# Nanobody swaps against a Mucilaginibacter metal-sulfur cluster biosynthetic enzyme

The starting design is a nanobody whose three CDR loops all reach the target, a metal-sulfur cluster biosynthetic enzyme from Mucilaginibacter (possibly one domain of it).

Target: MHSFDITDPDTYIEMEAWERLRSIIDPELHVNIIDLGLVYTIRANSALRMLVVVMTLSSPSCPVGEAILQGVANCLEARFADYKTDVQLTWEPVWGFDNITEEGKKQLWG

Starting nanobody: QVQLVESGGGSVQAGGSLRLSCAASGQTLLAFVVGWFRQAPGKEREGVAALNAWGGTTYYADSVKGRFTVSLDNAKNTVYLQMNSLKPEDTALYYCAATPPDIDDPLDPDEYKYWGQGTQVTVSA

Co-folded model of the target and the binder:
């Protein structure tokens, strides 16, 4: 919460990670996972060479869920080869309509 | 916006089966609540079955429960209504409809935004 220091290497890594995850498309909804609001937080620790992604899926029975989680890990590890990426699945807060960005809603229902 | 086209209607004797199809284009049905509705001559349109593809939940009117099954084929972007043990009172024009999932009653036609043109089902005694 505290780091707004633009010289903070963790902040730069987190910003790039957010942007790169826009390339991960939910293969059934055809919208990227950022615009679906599935990614809750991304935290980098450059001293430990760790990335932690906290995210959810559209439902517990999502048939492509494992592939999405693996895609996130693969995406960030390809860009940040020296980092270990830990993708943590959570069901809290409950994901829903309000998590979806305006661009996501346009793609789904617009 | 999503566009819906029903097919599979026809005439059948009581006790028979039909499968209706609702093919969607423009957007994926996985994001929608999809419902089947019917209207007999001189009667109000009524909900028959619905699928909240978002959460995987199905809904059925009491008059069809156990006889009708709604399902989704995501690869074809198509929802089906399998109608078994058909009765003359099932005779109606059947409609497919879809709406975003922020609704209260999936069997209420007033909650649905997008509609197909309908397909006729006629069940003879």
């Amino acid at each position: 919460m505290h780091s707004f220091d633009i010289t903070d290497p963790d902040t730069y890594i987190e910003m790039e990670a957010w942007e790169r995850l826009r390339s991960i498309i939910d293969p059934e909804l055809h919208v990227n996972i950022i615009d679906l609001g599935l990614v809750y937080t991304i935290r980098a620790n450059s001293a430990l060479r760790m990335l932690v992604v906290v995210m959810t899926l559209s439902s517990p029975s999502c048939p492509v869920g494992e592939a999405i989680l693996q895609g996130v890990a693969n995406c960030l590890e390809a860009r940040f080869a020296d980092y270990k990426t830990d993708v943590q699945l959570t069901w809290e807060p409950v994901w829903g309509f309000d998590n979806i960005t305006e661009e996501g809603k346009k793609q789904l229902w617009g | 916006q999503v566009q819906l086209v029903e097919s599979g209607g026809g005439s059948v004797q009581a006790g028979g089966s039909l499968r209706l199809s609702c093919a969607a284009s423009g957007q994926t049905l996985l994001a929608f609540v999809v419902g089947w509705f019917r209207q007999a001559p001189g009667k109000e349109r009524e909900g028959v079955a619905a699928l909240n593809a978002w959460g995987g939940t199905t809904y059925y009117a009491d008059s069809v429960k156990g006889r009708f099954t709604v399902s989704l084929d995501n690869a074809k972007n198509t929802v089906y209504l399998q109608m078994n043990s058909l009765k003359p009172e099932d005779t109606a024009l059947y409609y497919c409809a879809a709406t975003p999932p922020d609704i209260d009653d999936p069997l209420d036609p007033d909650e649905y935004k997008y509609w197909g043109q309908g397909t006729q089902v006629t069940v003879s005694a």

Numbering runs sequentially along each chain, without an antibody scheme. Binder Gln27, Ala31 and Phe32 (CDR1), Trp54 (CDR2), and Pro100 and Pro101 (CDR3) gather around the target's helical Trp109. Binder Trp54 also meets target Trp95 and Ile100, while binder Thr28, Leu30 and Asn74 lie along the target loop carrying Glu28 and Leu29.

All structures and binding outcomes here are computed, not measured. Each round swaps binder residues in the reference, the best design so far.

## Round 1: Phe32→Leu and Asp102→Thr

Phe32 packs against target Trp109, and Asp102 in CDR3 grazes target Phe97. The pair is predicted to be very harmful. No reliable pose emerges, so new contacts are unknown, but leucine may be a poor substitute for a flat ring beside tryptophan.

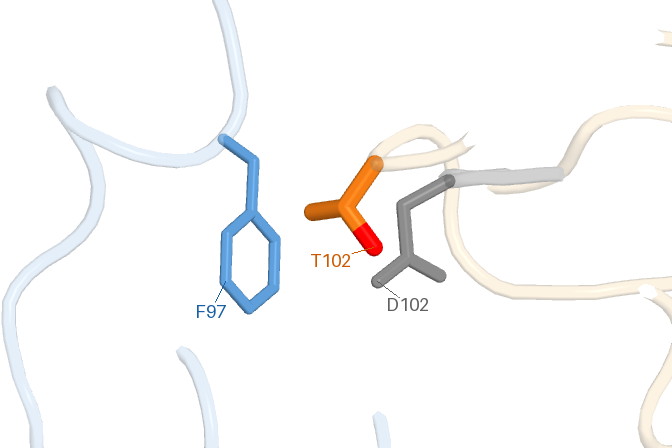
Asp102→Thr near target Phe97, with the old side chain gray, the new one orange and target residues blue. Here and below, any dashes link polar atoms that lie close in one sampled model; the text goes by what most predictions agree on, which may be fewer bonds.

## Round 2: Ala31→Asn and Pro101→Thr

Ala31 touches target Leu108 and Trp109, and its backbone hydrogen-bonds to the latter. Pro101 also rests on that tryptophan. Predicted harm is large, and the binder's placement becomes uncertain. Both swaps bring polar groups to a hydrophobic surface, where shedding water is probably costly.

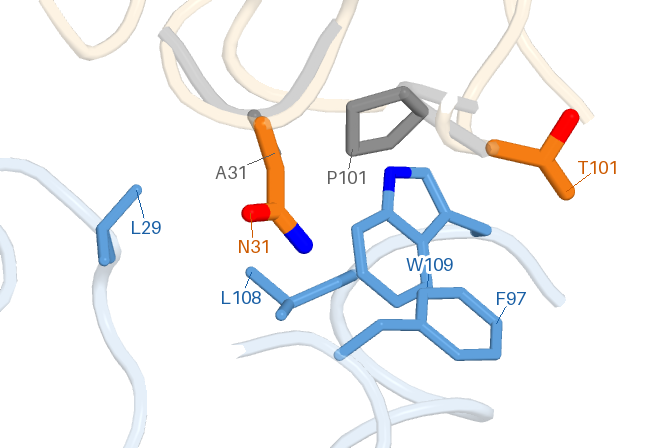
Ala31→Asn and Pro101→Thr, laid onto the earlier pose, with target Leu108 and Trp109.

## Round 3: Ala31→Thr and Pro100→Asn

Ala31 sits against target Leu108 and Trp109, and Pro100 against Trp109. These swaps are predicted to be harmful, with no dependable pose. Branched threonine may crowd alanine's spot, or asparagine may loosen CDR3.

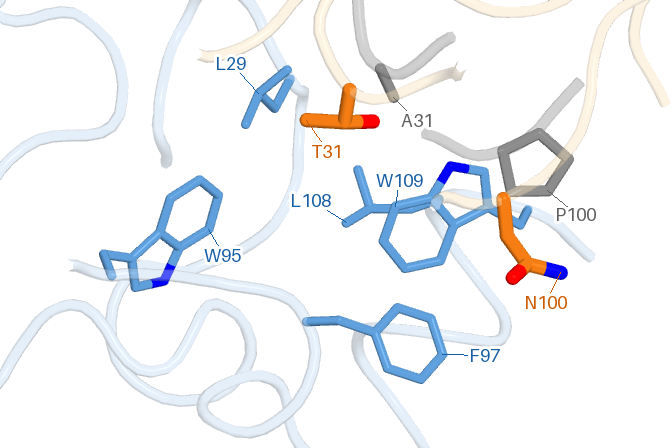
Ala31→Thr and Pro100→Asn near target Phe97, Leu108 and Trp109.

## Round 4: Pro101→Leu and Asp110→Ser

Within CDR3, Pro101 contacts target Trp109, while Asp110 has no steady partner on the target. The combination is predicted to be strongly harmful, and the model cannot place it confidently. Leucine stays hydrophobic but lacks proline's backbone constraint, which may matter here.

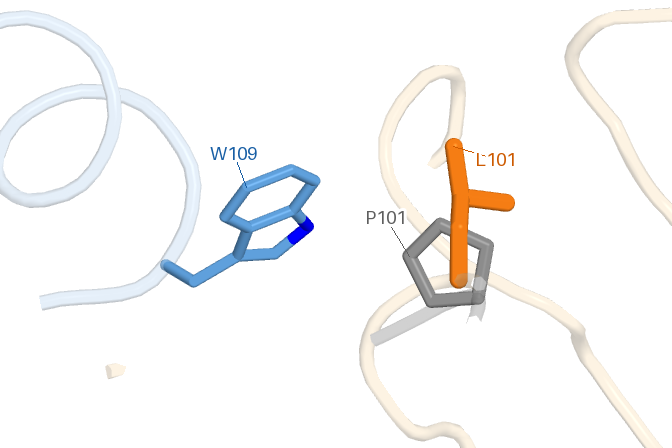
Pro101→Leu, laid onto the earlier pose, beside target Trp109.

## Round 5: Phe32→Leu and Pro100→Leu

Both original residues lean on target Trp109. Replacing them is predicted to do severe harm and leaves the docking unresolved. Hydrophobicity alone seems insufficient, perhaps because rings fit the tryptophan better than flexible chains do.

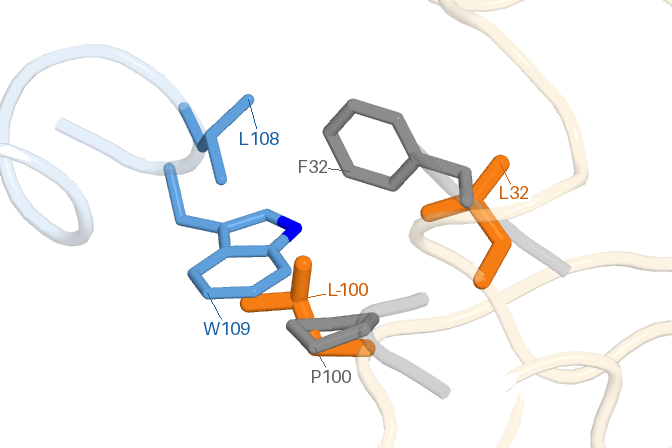
Phe32→Leu and Pro100→Leu beside target Leu108 and Trp109.

## Round 6: Phe32→Ile and Tyr114→Gly

Phe32 packs on target Trp109, which Tyr114 in CDR3 only brushes. The prediction is again very harmful, without a trustworthy pose. Two aromatic rings disappear, and glycine may also make the base of CDR3 floppier.

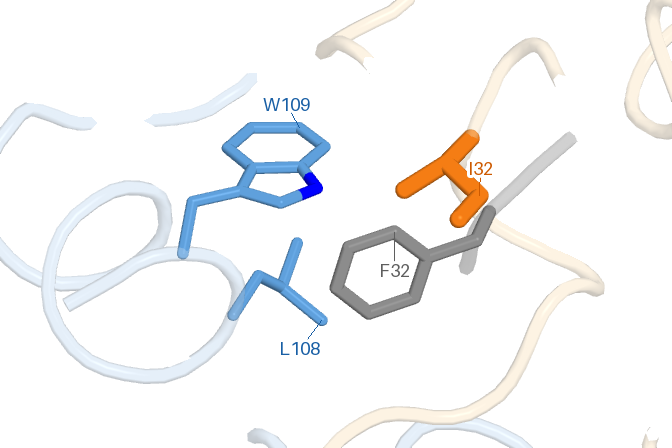
Phe32→Ile near target Leu108 and Trp109.

## Round 7: Pro100→Asn and Pro101→Ile

These adjacent prolines both press against target Trp109. Losing them is predicted to be highly harmful, and no clear binding arrangement remains. Consecutive prolines stiffen a loop, so they plausibly hold CDR3 in shape as well as supplying contact.

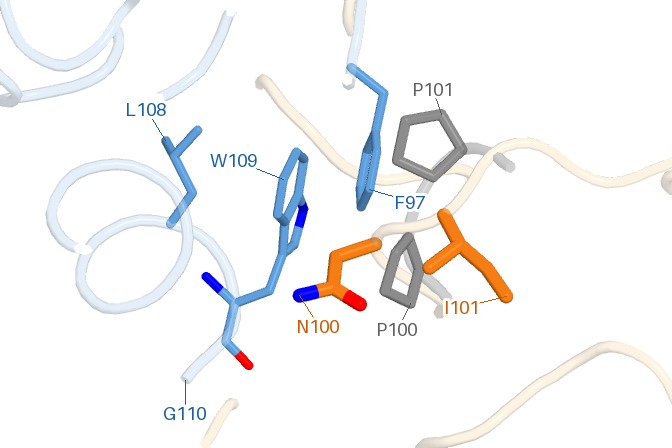
Pro100→Asn and Pro101→Ile, laid onto the earlier pose, near target Phe97 and Trp109.

## Round 8: Phe32→Leu and Pro100→Ile

Phe32 and Pro100 meet target Trp109 from different loops. A strongly harmful effect is predicted, with the pose in doubt. Isoleucine does not rescue the pairing tried in round 5, though the shared Leu32 could explain both results.

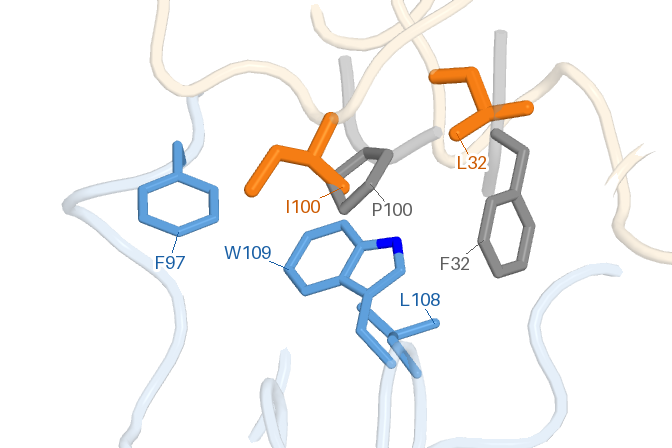
Phe32→Leu and Pro100→Ile with target Phe97, Leu108 and Trp109.

## Round 9: Gln27→Met and Lys113→Asp

Gln27 hydrogen-bonds to the backbone of target Leu108 and Gly110, and packs on Leu108 and Trp109. Lys113 in CDR3 makes no lasting target contact. This pair is predicted to be helpful, and both swaps enter the reference.

Neither new residue holds a steady contact. Binder Trp54 trades target Ile100 and Trp109 for Leu29, Ser58 and Phe97, and binder Ala31 loses target Leu108. The binder appears to settle differently, but the contacts do not show why that helps or which swap is responsible.

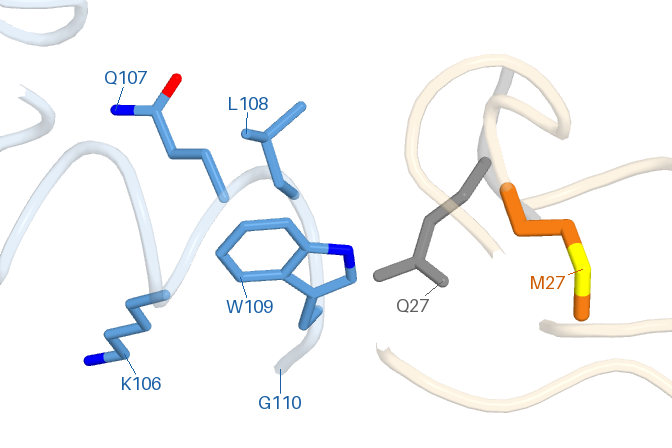
Gln27→Met near target Leu108, Trp109 and Gly110.

## Round 10: Pro100→Arg and Pro101→Tyr

In the new reference, both prolines touch target Trp109, and Pro101 also reaches target Phe97. The swaps are predicted to be very harmful and yield no convincing pose. Such bulky replacements probably overfill the space, and arginine brings charge to an aromatic patch.

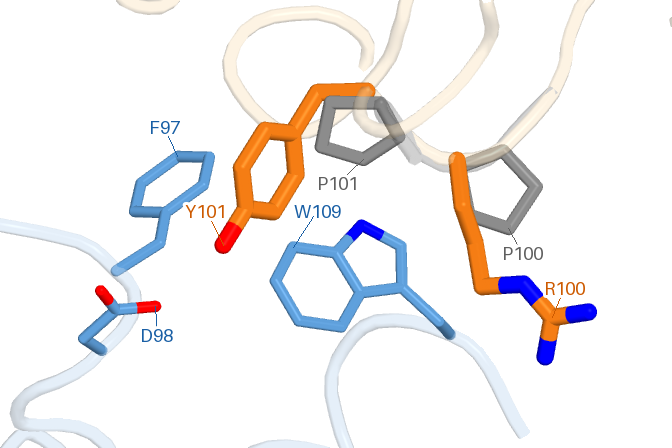
Pro100→Arg and Pro101→Tyr, laid onto the earlier pose, near target Phe97 and Trp109.

## Round 11: Asn52→Ala and Trp54→Phe

In CDR2, Asn52 has no steady target contact, while Trp54 lies against target Leu29, Ser58, Trp95 and Phe97. Together the swaps are predicted to be very helpful, and both are carried forward.

Phe54 packs on target Leu29, Trp95 and Trp109, while Ala52 stays off the interface. Binder Ala31 regains target Leu108, and binder Asn74 regains a hydrogen bond to target Glu28. The smaller ring may let the binder seat more closely, although Ala52 could contribute by reshaping the loop.

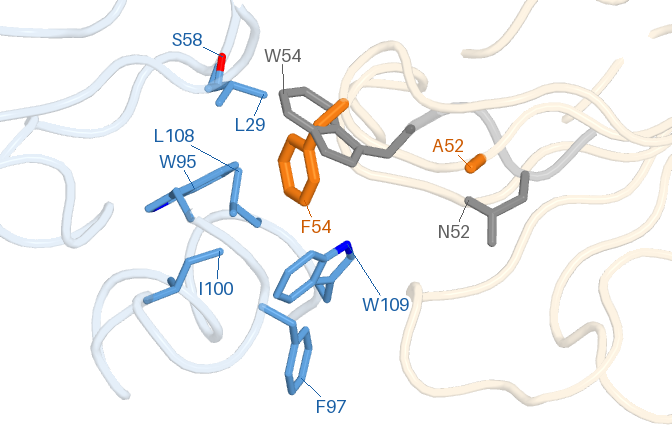
Asn52→Ala and Trp54→Phe with target Leu29, Trp95 and Trp109.

## Round 12: Thr28→Ser and Pro100→Ala

Binder Thr28 skims target Glu28 and His30, and Pro100 packs on target Trp109. Trimming both is predicted to be harmful. Ser28 still grazes target Glu28 and Ala100 still meets target Trp109, so the contacts explain little. Lost proline rigidity or surface is one possibility.

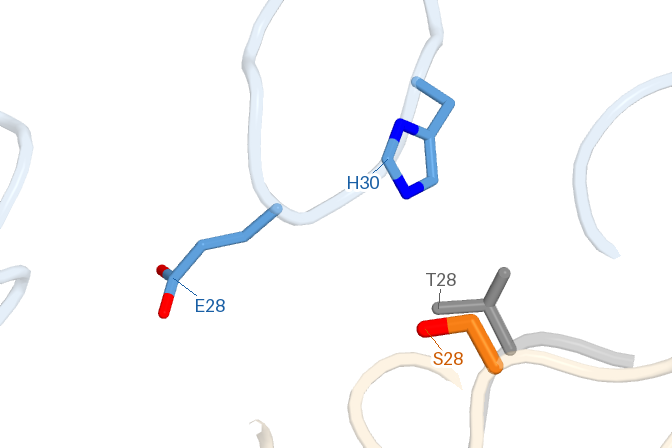
Thr28→Ser beside target Glu28 and His30.

## Round 13: Pro101→Leu and Asp102→Trp

Both old residues contact target Phe97, and Pro101 also touches target Trp109. The change is predicted to be severely harmful, leaving no credible pose. Extra hydrophobic bulk apparently cannot make up for the proline, and tryptophan may simply not fit.

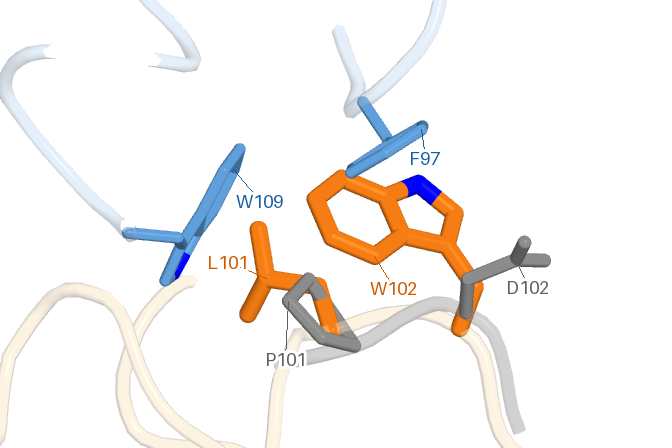
Pro101→Leu and Asp102→Trp, laid onto the earlier pose, near target Phe97 and Trp109.

## Round 14: Ala31→Val and Phe32→Pro

Ala31 and Phe32 both pack on target Trp109, with Ala31 adding its backbone hydrogen bond and a contact to target Leu108. Predicted harm is large, and placement is unreliable. Valine may be too wide, while proline removes the aromatic ring and could distort the bonding backbone.

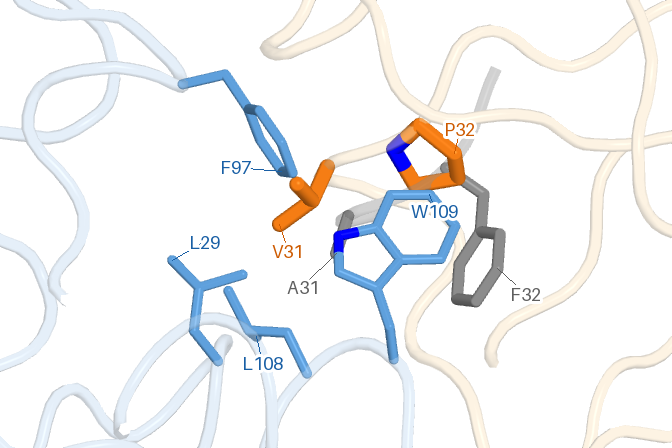
Ala31→Val and Phe32→Pro near target Leu108 and Trp109.

## Round 15: Pro101→Trp and Asp102→Pro

Pro101 bridges target Phe97 and Trp109, with Asp102 alongside on Phe97. This variant is predicted to be very harmful and finds no settled pose. A proline one position later probably bends the loop differently, and tryptophan demands much more room.

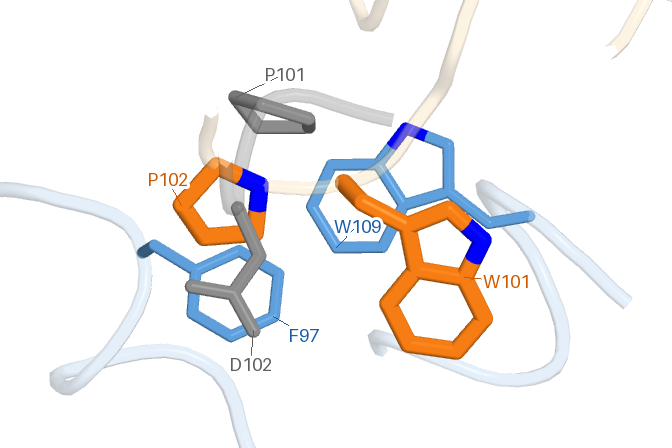
Pro101→Trp and Asp102→Pro, laid onto the earlier pose, with target Phe97 and Trp109.

## Round 16: Phe54→Met and Pro101→Glu

Phe54 contacts target Leu29, Trp95 and Trp109, and Pro101 contacts target Phe97 and Trp109. The prediction is strongly harmful, with no firm pose. A charge between aromatic rings is a likely burden, so methionine's own effect remains unclear.

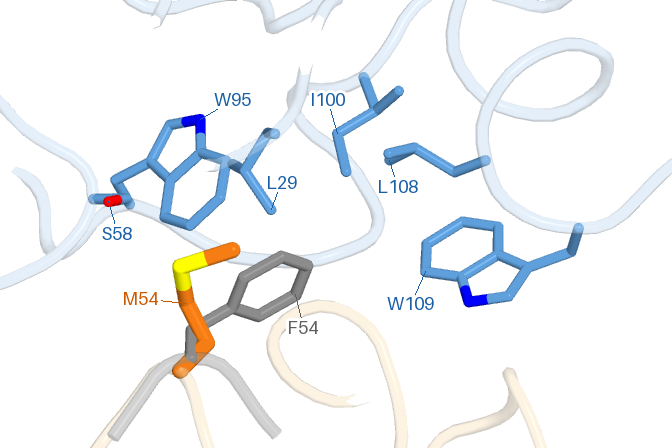
Phe54→Met, laid onto the earlier pose, among target Leu29, Trp95 and Trp109.

## Round 17: Thr28→Leu and Asp102→Leu

Binder Thr28 lightly touches target Glu28 and His30, and Asp102 rests on target Phe97. The two leucines are predicted to be very harmful.

Binder Leu28 reaches target Leu29, but Leu102 has no steady contact. Binder Phe54 exchanges target Trp109 for Phe97, and binder Asn74 loses its hydrogen bond to target Glu28. The swaps seem to nudge the binder off its better seating.

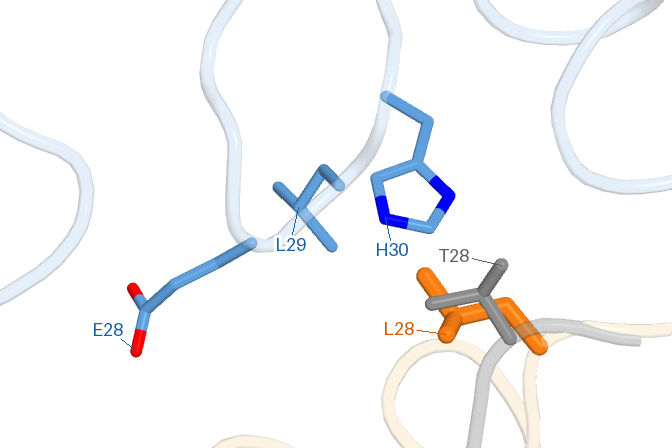
Thr28→Leu near target Glu28, Leu29 and His30.

## The resulting design

The best design is the round 11 reference, carrying Gln27→Met, Asn52→Ala, Trp54→Phe and Lys113→Asp. Its predicted binding is far better than the start's, though the modelled interface is only moderately confident.

Final nanobody: QVQLVESGGGSVQAGGSLRLSCAASGMTLLAFVVGWFRQAPGKEREGVAALAAFGGTTYYADSVKGRFTVSLDNAKNTVYLQMNSLKPEDTALYYCAATPPDIDDPLDPDEYDYWGQGTQVTVSA

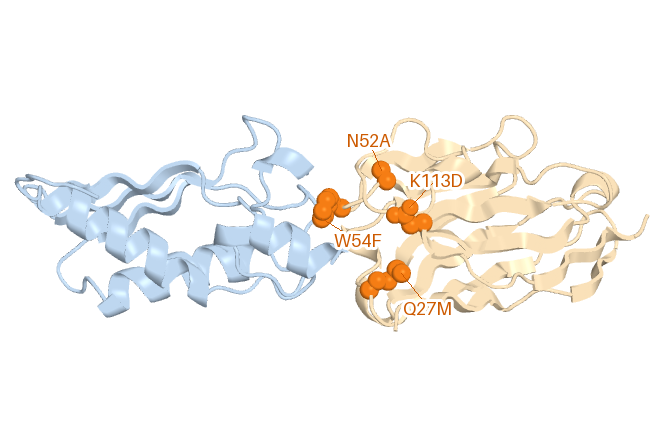
The final complex, target pale blue and binder pale orange, with side chains that differ from the start as orange spheres.

## What this target wants

The predictions favor close, shape-matched packing around target Trp109 and its hydrophobic neighbors Leu29, Trp95, Phe97 and Leu108. On the binder, that means a small Ala31 with its backbone hydrogen bond, aromatic Phe32, rigid Pro100 and Pro101, and phenylalanine at 54 together with Ala52.

At the edges, the favored design has binder Leu30 against target Glu28 and Leu29, binder Asn74 hydrogen-bonded to target Glu28, and binder Asp102 on target Phe97. Binder Gln27's hydrogen bonds appear dispensable, at least alongside Lys113→Asp.

The predictions disfavor enlarging binder position 31, removing the aromatic ring at 32, replacing either proline, or adding hydrophobic bulk at 28 and 102. Every swap was tested in a pair, so these preferences for individual positions remain inferences.